Student: How does a binder grip a site where exposed backbone groups need hydrogen-bond partners, yet lie among both greasy and polar side chains? The target is an Asp23/Gls24 family envelope stress response protein from Clostridia, and the binder is a nanobody.

Target sequence: MTEIKGSHFIADEVIAAIAINAAQEIDNITIVTGIAEGFVEKFGRKQTRGIRVEQDEEGLKLEMKIIVYYGINIPEICGKVQDIIIKQVENLTGLKVISIDINVSGINTQSAALDTES

Starting nanobody: QVQLVESGGGSVQAGGSLRLSCAASGTTLSTYTVGWFRQAPGKEREGVAALLAGNGIRYYADSVKGRFTVSLDNAKNTVYLQMNSLKPEDTALYYCAAINNPGIISLYPDNYDYWGQGTQVTVSA

The predicted pose of the binder on its target:
């Protein structure tokens, strides 16, 4: 029997965790999680792991804030972050990602520590 | 095992300054993010400031920008929170916290694995 009965619900916390773990694979960015302001709506909606997650019948809408390395191509790095989040979230949850907003909130001008791998 | 001990809390009049210390033992903080948090009576714990120790990236809550500064003394393995122009609404129990994740800076308490016991800051009008 190959038909699925019923439904399943994936908590916002699980979706946020997947998005954060996916984004961590991108070098030369720092993910800002847990924003005290900026991601909090007027009605006081809580952030899930500091990432805003909205789930509805259309799919998922995500917001994430990052700090980037000075000199990086910001549109390109944002696109890479979006692409890897979409891939991992859709692969692991089966939910469609409608939008991912990347807020670049700062630039790291001291890149020596980020350039030293291992 | 990472252990964090806060100190430097106390009572001060509005407009005054205090410097909190968070001394770490059990590891060198070079790959850690260290955050300062506070909790006033009847309120949820909120992030105040954070420092990514390896590269010096700092992040501040809007309510403290320009007044608070986070810093690291590598020799003492200690993170400081310099609090200037203090206001009565800064009154709270202040905690330092740490997580070993050089890719993340956070003001979200649930992202942190290690916590100090807290130090009280009281600002009178």
């Amino acid at each position: 029997m190959t038909e699925i009965k019923g439904s399943h619900f994936i908590a916002d916390e699980v979706i946020a965790a997947i998005a954060i773990n996916a984004a961590q694979e991108i070098d030369n960015i720092t993910i800002v999680t847990g924003i005290a302001e900026g991601f909090v709506e007027k009605f006081g909606r809580k952030q899930t792991r500091g990432i805003r997650v909205e789930q509805d019948e259309e799919g998922l809408k995500l917001e994430m804030k990052i700090i980037v390395y000075y000199g990086i191509n910001i549109p390109e790095i944002c696109g890479k972050v979006q692409d890897i989040i979409i891939k991992q979230v859709e692969n692991l949850t089966g939910l469609k990602v409608i939008s991912i907003d990347i807020n670049v909130s700062g630039i790291n001008t001291q890149s020596a520590a980020l350039d030293t791998e291992s | 095992q990472v252990q964090l001990v806060e100190s430097g809390g106390g009572s001060v009049q509005a407009g005054g300054s205090l410097r909190l210390s968070c001394a770490a033992s059990g590891t060198t903080l070079s790959t850690y993010t260290v955050g300062w948090f506070r909790q006033a009576p009847g309120k949820e714990r909120e992030g105040v400031a954070a420092l990514l120790a390896g590269n010096g990236i700092r992040y501040y809550a809007d309510s403290v920008k320009g007044r608070f500064t986070v810093s690291l003394d590598n020799a003492k393995n200690t993170v400081y929170l310099q609090m200037n122009s203090l206001k009565p609404e800064d009154t709270a129990l202040y905690y330092c916290a740490a997580i070993n994740n050089p890719g993340i800076i956070s003001l979200y308490p649930d992202n942190y694995d290690y916590w100090g016991q807290g130090t009280q800051v009281t600002v009178s009008a």

Tutor: It has to replace the water around polar groups while covering the nonpolar ones. Here the nanobody's CDR3 loop pairs backbone to backbone with the target strand at Ile31 and Thr33, with CDR2 alongside. Numbering is sequential along each chain, not by an antibody scheme. Every structure and outcome we discuss is computed, not measured.

Student: With that design as the baseline, is Ile104→Val in CDR3 predicted to bind more strongly?

Tutor: No, it appears comparable. Ile104 rests against target Ile20, Gln24 and Thr33. Valine is one carbon shorter, but its complex cannot be placed reliably, so its contacts are unknown. The baseline stays.

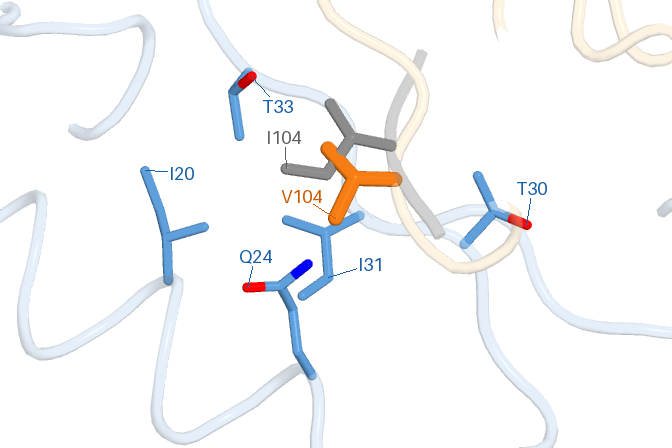
Ile104→Val is shown near target Ile20, Gln24 and Thr33, with the old side chain gray, the new one orange and target residues blue. Only one of the repeated predictions is pictured each time, with dashes for its possible hydrogen bonds; the text goes by what most predictions agree on, which may be fewer bonds.

Student: Does Asn55→Ile in CDR2 bind less or more avidly than the baseline?

Tutor: Less avidly, by prediction, so it is dropped. Asn55 only grazes target Asn108 and Leu114. Isoleucine gives up side-chain hydrogen bonding, which may matter here, but there is no dependable structure to check.

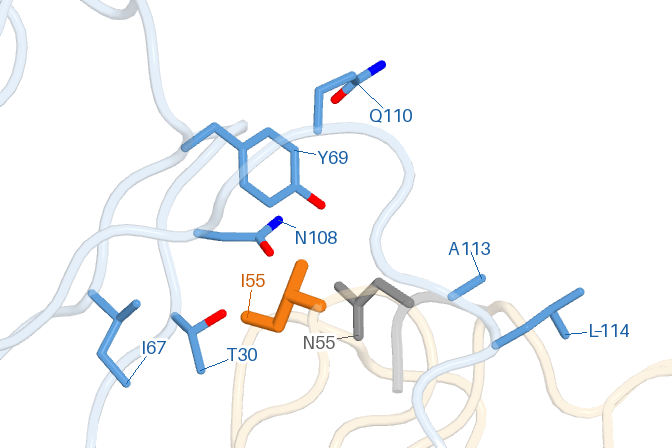
Asn55→Ile is shown near target Asn108 and Leu114.

Student: Summarise the consequence of Gly54→Ala + Ile104→Arg + Ile105→Met.

Tutor: Reduced predicted binding, and we discard it. Gly54 in CDR2 has no steady contact, while Ile105 in CDR3 lies against target Thr30 and Val32. Arginine at 104 could put a charge beside greasy target Ile20, but the binding mode is uncertain and no substitution can be singled out.

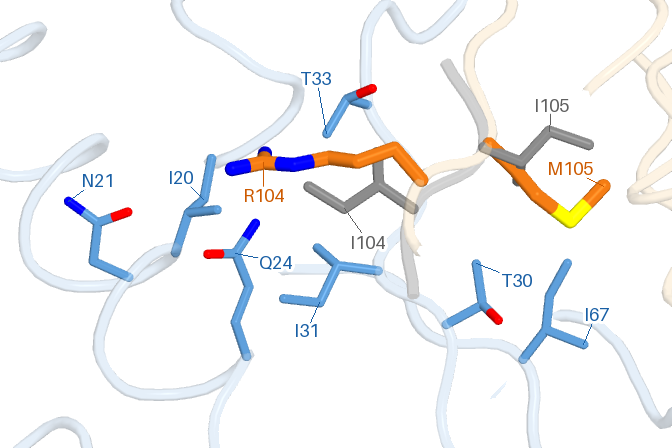
Ile104→Arg and Ile105→Met are shown near target Ile20, Gln24 and Thr30.

Student: Is Ile57→Phe in CDR2 expected to strengthen binding?

Tutor: No, it looks similar, so isoleucine stays. Both side chains touch target Ile67; the ring trades target Asn108 for Ile107, and binder Asn55 gains a hydrogen bond to Asn108. Either hydrophobic residue seems to serve.

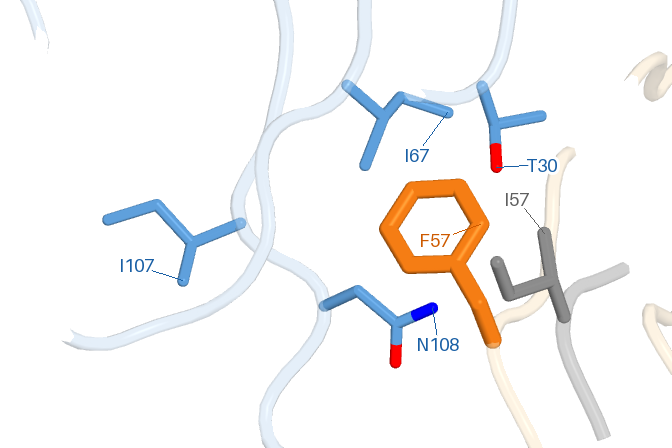
Ile57→Phe is shown near target Ile67, Ile107 and Asn108.

Student: How avidly does Tyr32→Asn + Asn55→Thr + Gly103→Leu bind, compared with the baseline?

Tutor: Less avidly in the model, and it is set aside. Binder Tyr32 in CDR1 has no lasting contact, whereas Gly103 in CDR3 bonds to the backbone of target Ile31. Leucine may suit that spot poorly, but with three substitutions and no trustworthy structure, the cause is unresolved.

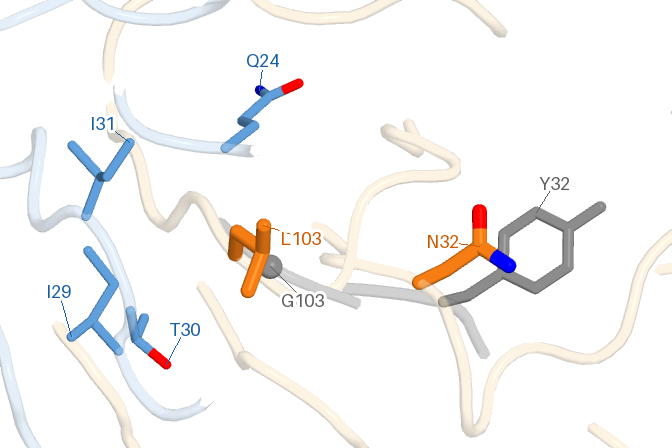
Gly103→Leu and Tyr32→Asn are shown with target Gln24, Ile29, Thr30 and Ile31.

Student: What does Asn55→Arg do to binding?

Tutor: It enhances predicted binding and becomes the baseline. Where asparagine hardly reached the target, arginine hydrogen-bonds to target Thr30 and the backbone of Ile29, while its own backbone bonds to target Asn108. Its length and several donors probably suit these polar groups, which isoleucine cannot satisfy. Binder Arg58 also gains a salt bridge with target Asp115, and binder Asn74 meets target Leu114.

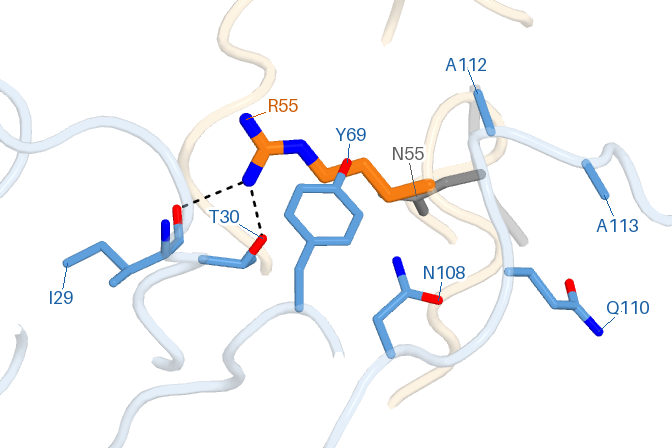
Asn55→Arg is shown near target Ile29, Thr30, Tyr69 and Asn108.

Student: Is Gly103→Asn + Ile104→Leu predicted to bind more strongly?

Tutor: Yes, it appears to, and both carry forward. Asn103 keeps the backbone pairing with target Ile31 and adds hydrogen bonds to the backbone of target Gln24 and Ile26. Its amide plausibly satisfies groups exposed where the helix ends. Leu104 leans on target Ile31, where isoleucine touched Gln24. Binder Arg55 and Tyr108 gain bonds to target Asp27 and Gln47 respectively, while the new contacts of binder Arg58 and Asn74 vanish. This variant cannot divide the credit.

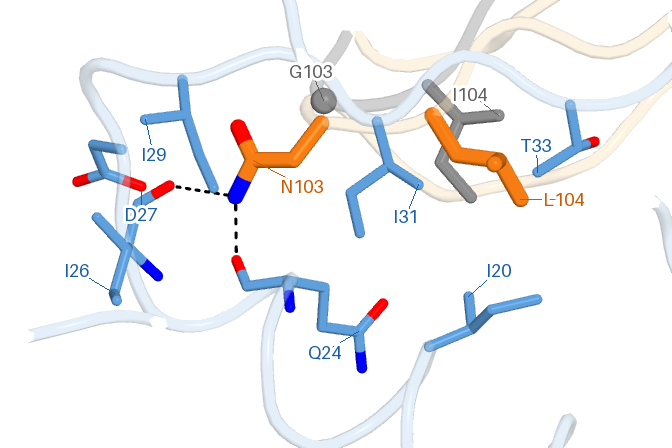
Gly103→Asn and Ile104→Leu are shown near target Gln24, Ile26 and Ile31.

Student: Does Ala53→Gly in CDR2 bind less or more avidly?

Tutor: Less avidly, as modelled, so alanine stays. Neither residue steadily touches the target, yet binder Tyr108 loses its packing against target Gly34 and Gly50. Glycine may loosen the loop, though direct contacts offer no explanation.

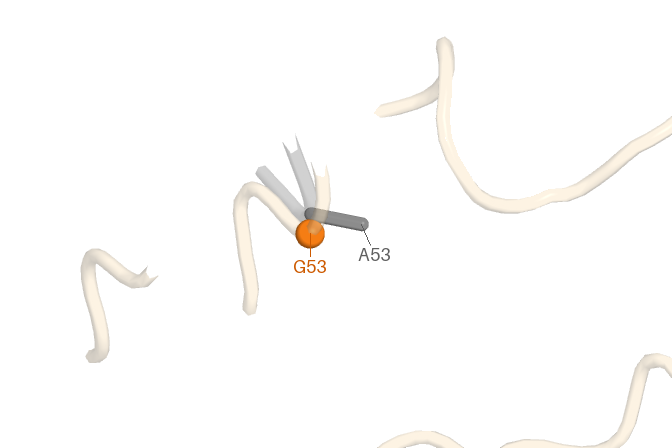
Ala53→Gly is shown with no target residue close enough to be drawn.

Student: Summarise the effect of Tyr59→Asp in CDR2.

Tutor: Enhanced predicted binding, making it the baseline. Tyrosine lies against target Val32 and Ile35, whereas aspartate just brushes Val32 and Gly34. Binder Tyr108 now reaches target Ile35, and binder Ile105 leaves target Thr30. Removing the ring may let CDR3 settle differently, but aspartate's own contacts do not explain the gain.

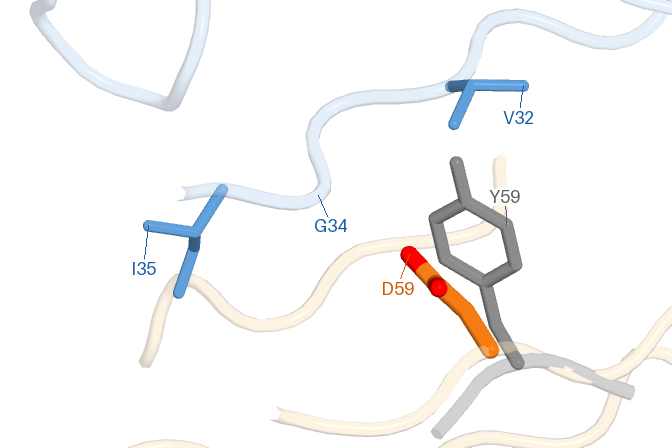
Tyr59→Asp is shown near target Val32, Gly34 and Ile35.

Student: Is Pro102→Asn in CDR3 expected to bind more strongly?

Tutor: Yes, it appears stronger, and we keep it. Proline makes no steady contact, while asparagine hydrogen-bonds to target Asp27. Binder Asn103 takes over a bond to target Gln24 from Asn101, binder Leu104 reaches target Ile20, and binder Ser106 bonds to the backbone of target Thr33. Both the new donor and release from proline's rigid ring could help.

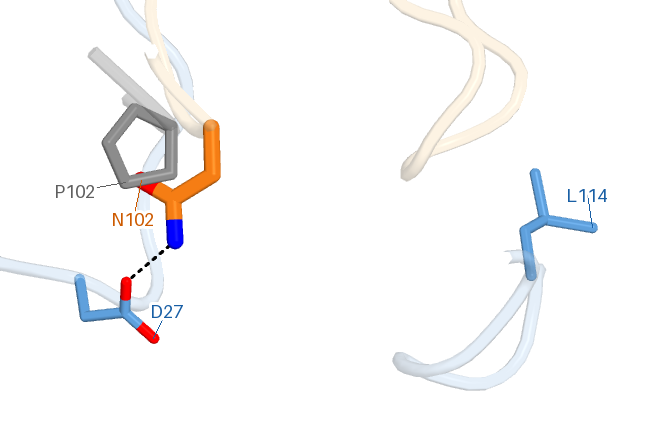
Pro102→Asn is shown near target Asp27 and Leu114.

Student: Is Gly54→Ser + Asn103→Gly more or less avid than the baseline?

Tutor: Less avid by prediction, and it is not kept. Ser54 loses glycine's faint touch on target Ala112. Gly103 still pairs with target Ile31 but gives up asparagine's bonds to Gln24 and Ile26. The binder shifts, and its Asn101 regains target Gln24 while its Ser106 loses the bond to the target Thr33 backbone. Either substitution could contribute.

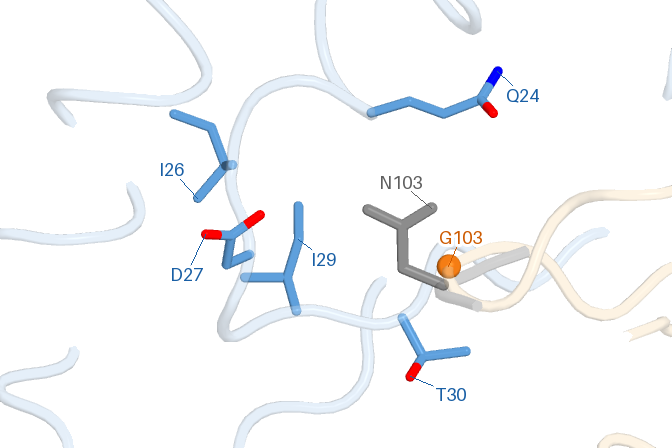
Asn103→Gly is shown near target Gln24, Ile26 and Asp27.

Student: What follows from Gly54→Ser alone?

Tutor: Essentially unaltered predicted binding, so the baseline stands. Serine skims target Ala112 and Ala113, much as glycine skimmed Ala112, and binder Arg58 regains its salt bridge with target Asp115. That points to removal of the Asn103 side chain as the cause of the previous loss.

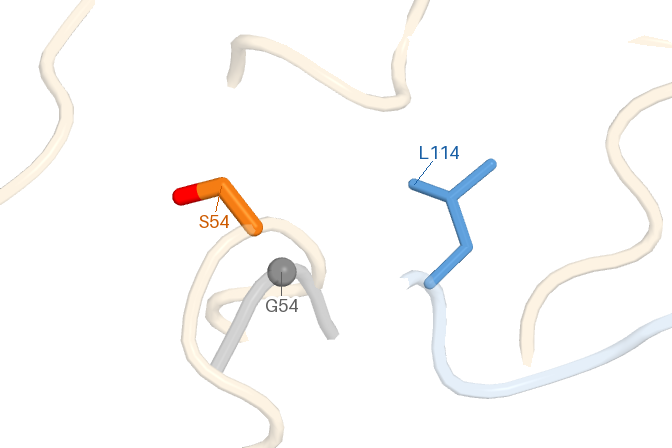
Gly54→Ser is shown near target Leu114.

Student: Is Gly54→Ser + Asp59→Glu + Asn101→Ser predicted to bind more strongly?

Tutor: Yes, it appears to, and all three enter the baseline. Ser54 only grazes target Leu114, but the longer Glu59 rests on target Val32. In CDR3, Ser101 hydrogen-bonds to target Gln24, which Asn101 was scarcely touching. Binder Asn103 loses one bond to Gln24, and binder Leu104 now packs against that residue. Since Ser54 alone changes little, the gain probably involves the other substitutions.

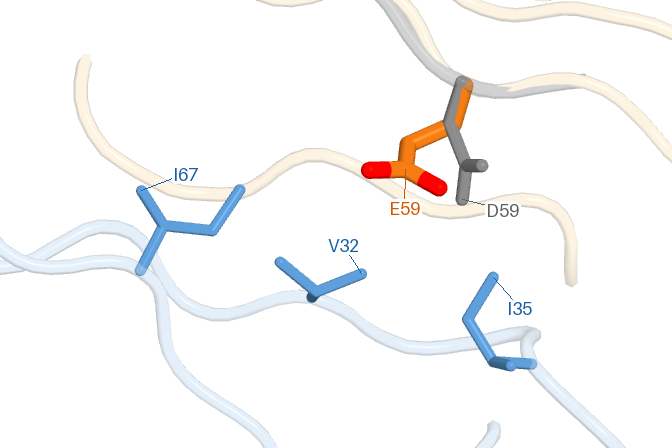
Asp59→Glu is shown near target Val32, Ile35 and Ile67.

Student: Does Gly56→Thr + Asn102→Glu + Ile105→Tyr bind less or more avidly?

Tutor: Far less avidly in the prediction, so it is discarded. Thr56 in CDR2 loses a slight touch on target Gln110. Glu102 loses the now marginal contact with target Asp27, whose like charge may repel it. Tyr105 preserves the strand pairing and the contact with target Val32, but binder Glu59 comes off Val32, perhaps through crowding. The blame cannot be apportioned.

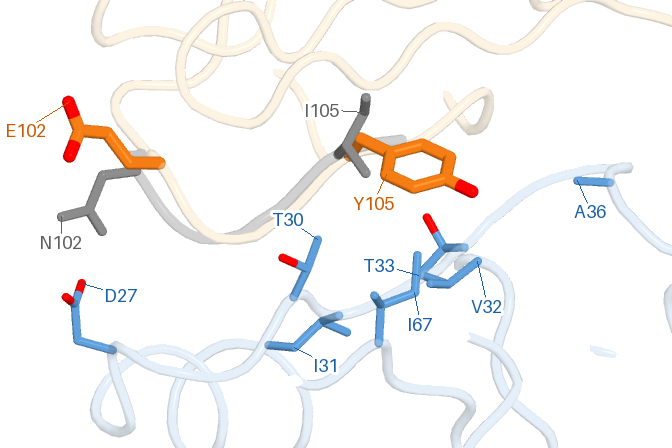
Ile105→Tyr and Asn102→Glu are shown near target Asp27, Ile31, Val32 and Thr33.

Student: Summarise the consequence of Leu52→Phe + Tyr108→Gly + Asp110→Ile.

Tutor: Greatly reduced predicted binding, and none is retained. In CDR3, Tyr108 covers target Thr33, Gly34, Gln47, Arg49 and Gly50 and hydrogen-bonds to Gln47; glycine loses nearly all of this. Ile110 removes a like charge near target Glu13 but loses a backbone bond to target Arg49. Phe52 in CDR2 packs more closely on target Thr30, while binder Arg55 loses its salt bridge with target Asp27 and its packing on Tyr69. The missing tyrosine ring is a likely contributor, though not an isolated one.

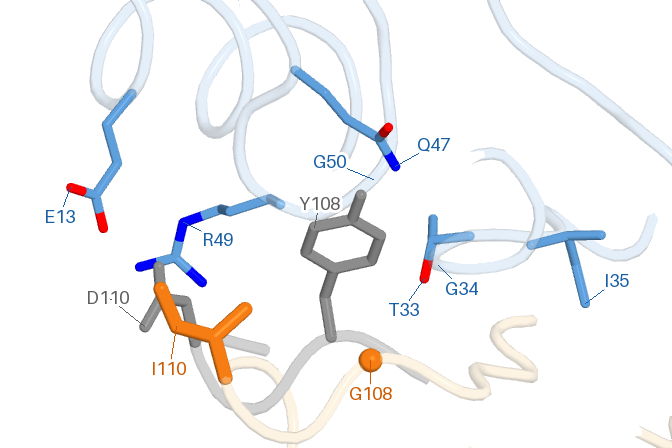
Tyr108→Gly and Asp110→Ile are shown near target Glu13, Gly34, Gln47 and Arg49.

Student: Is Ile105→Thr expected to bind more strongly?

Tutor: No, it appears comparable, and isoleucine stays. Threonine, also beta-branched, keeps the backbone bonds to target Ile31 and Thr33 and the packing on Val32. Binder Glu59 and Leu107 each lose a contact, and binder Asn74 meets target Thr116. A strand-friendly shape may matter more here than greasiness.

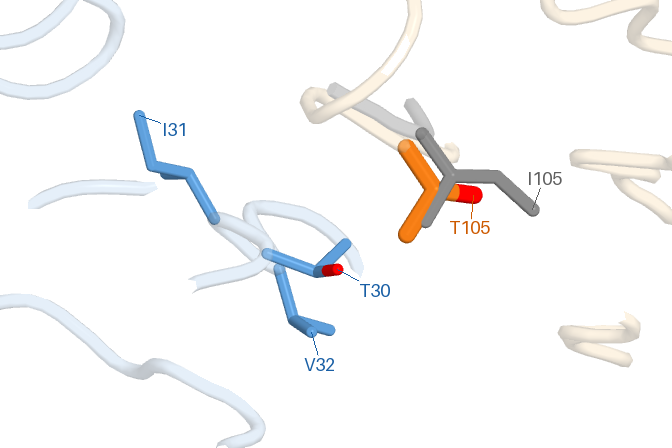
Ile105→Thr is shown near target Thr30, Ile31 and Val32.

Student: Is Leu52→His less or more avid?

Tutor: Less avid, as computed, so leucine remains. Leucine just reaches target Thr30, and histidine makes no steady contact. Binder Leu104 leaves target Gln24, binder Tyr108 moves its bond to the backbone of target Gln47, and binder Ile105 picks up target Thr30. The effect may be indirect, through how the loops sit.

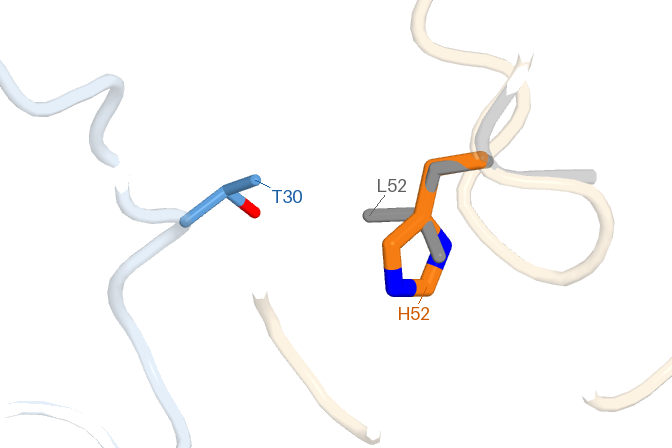
Leu52→His is shown near target Thr30.

Student: What is the consequence of Glu59→Asp?

Tutor: Predicted binding is about unchanged, and glutamate stays. Aspartate trades packing on target Val32 for light touches on Val32 and Gly34, so that packing seems dispensable. This hints that Ser101 mattered in the earlier triple substitution, although it is never tested alone.

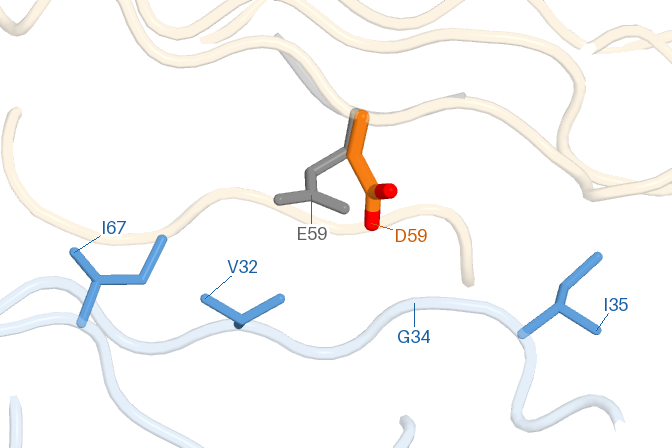
Glu59→Asp is shown near target Val32, Gly34 and Ile35.

Student: Which design comes out best overall?

Tutor: The one carrying Gly54→Ser + Asn55→Arg + Tyr59→Glu + Asn101→Ser + Pro102→Asn + Gly103→Asn + Ile104→Leu. It is predicted to bind far more strongly than the start, with a confidently modelled interface.

Final nanobody: QVQLVESGGGSVQAGGSLRLSCAASGTTLSTYTVGWFRQAPGKEREGVAALLASRGIREYADSVKGRFTVSLDNAKNTVYLQMNSLKPEDTALYYCAAINSNNLISLYPDNYDYWGQGTQVTVSA

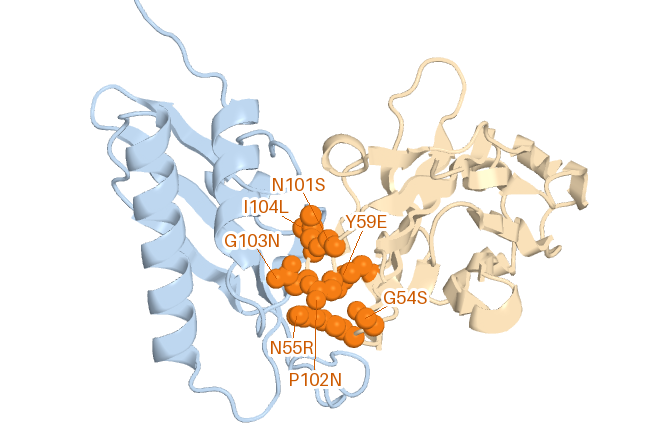
The final complex is shown with the target pale blue, the binder pale orange and side chains that differ from the start as orange spheres.

Student: So what does this target want from a binder?

Tutor: The predictions favor a CDR3 whose backbone, at 103, 105 and 107, pairs with target Ile31 and Thr33. Around that core they favor hydrogen-bonding side chains: Arg55 reaching target Asp27, Ile29, Thr30 and Tyr69, Asn103 meeting the backbone of target Gln24 and Ile26, asparagine at 102, and possibly serine at 101. Binder Ser106 and Asn111 add bonds to target Thr33.

For packing, they favor an aliphatic residue at 104 beside target Ile20, a hydrophobic one at 57 against target Ile67, isoleucine or threonine at 105, and probably tyrosine at 108 across target Gly34, Gln47 and Arg49. At 59, either acidic residue is preferred to tyrosine.

They disfavor isoleucine at 55, histidine at 52, and glycine at 53 or 103. Charge at 104, an acid at 102, a large ring at 105 and removal of Tyr108 also look risky, though that evidence comes only from combined substitutions.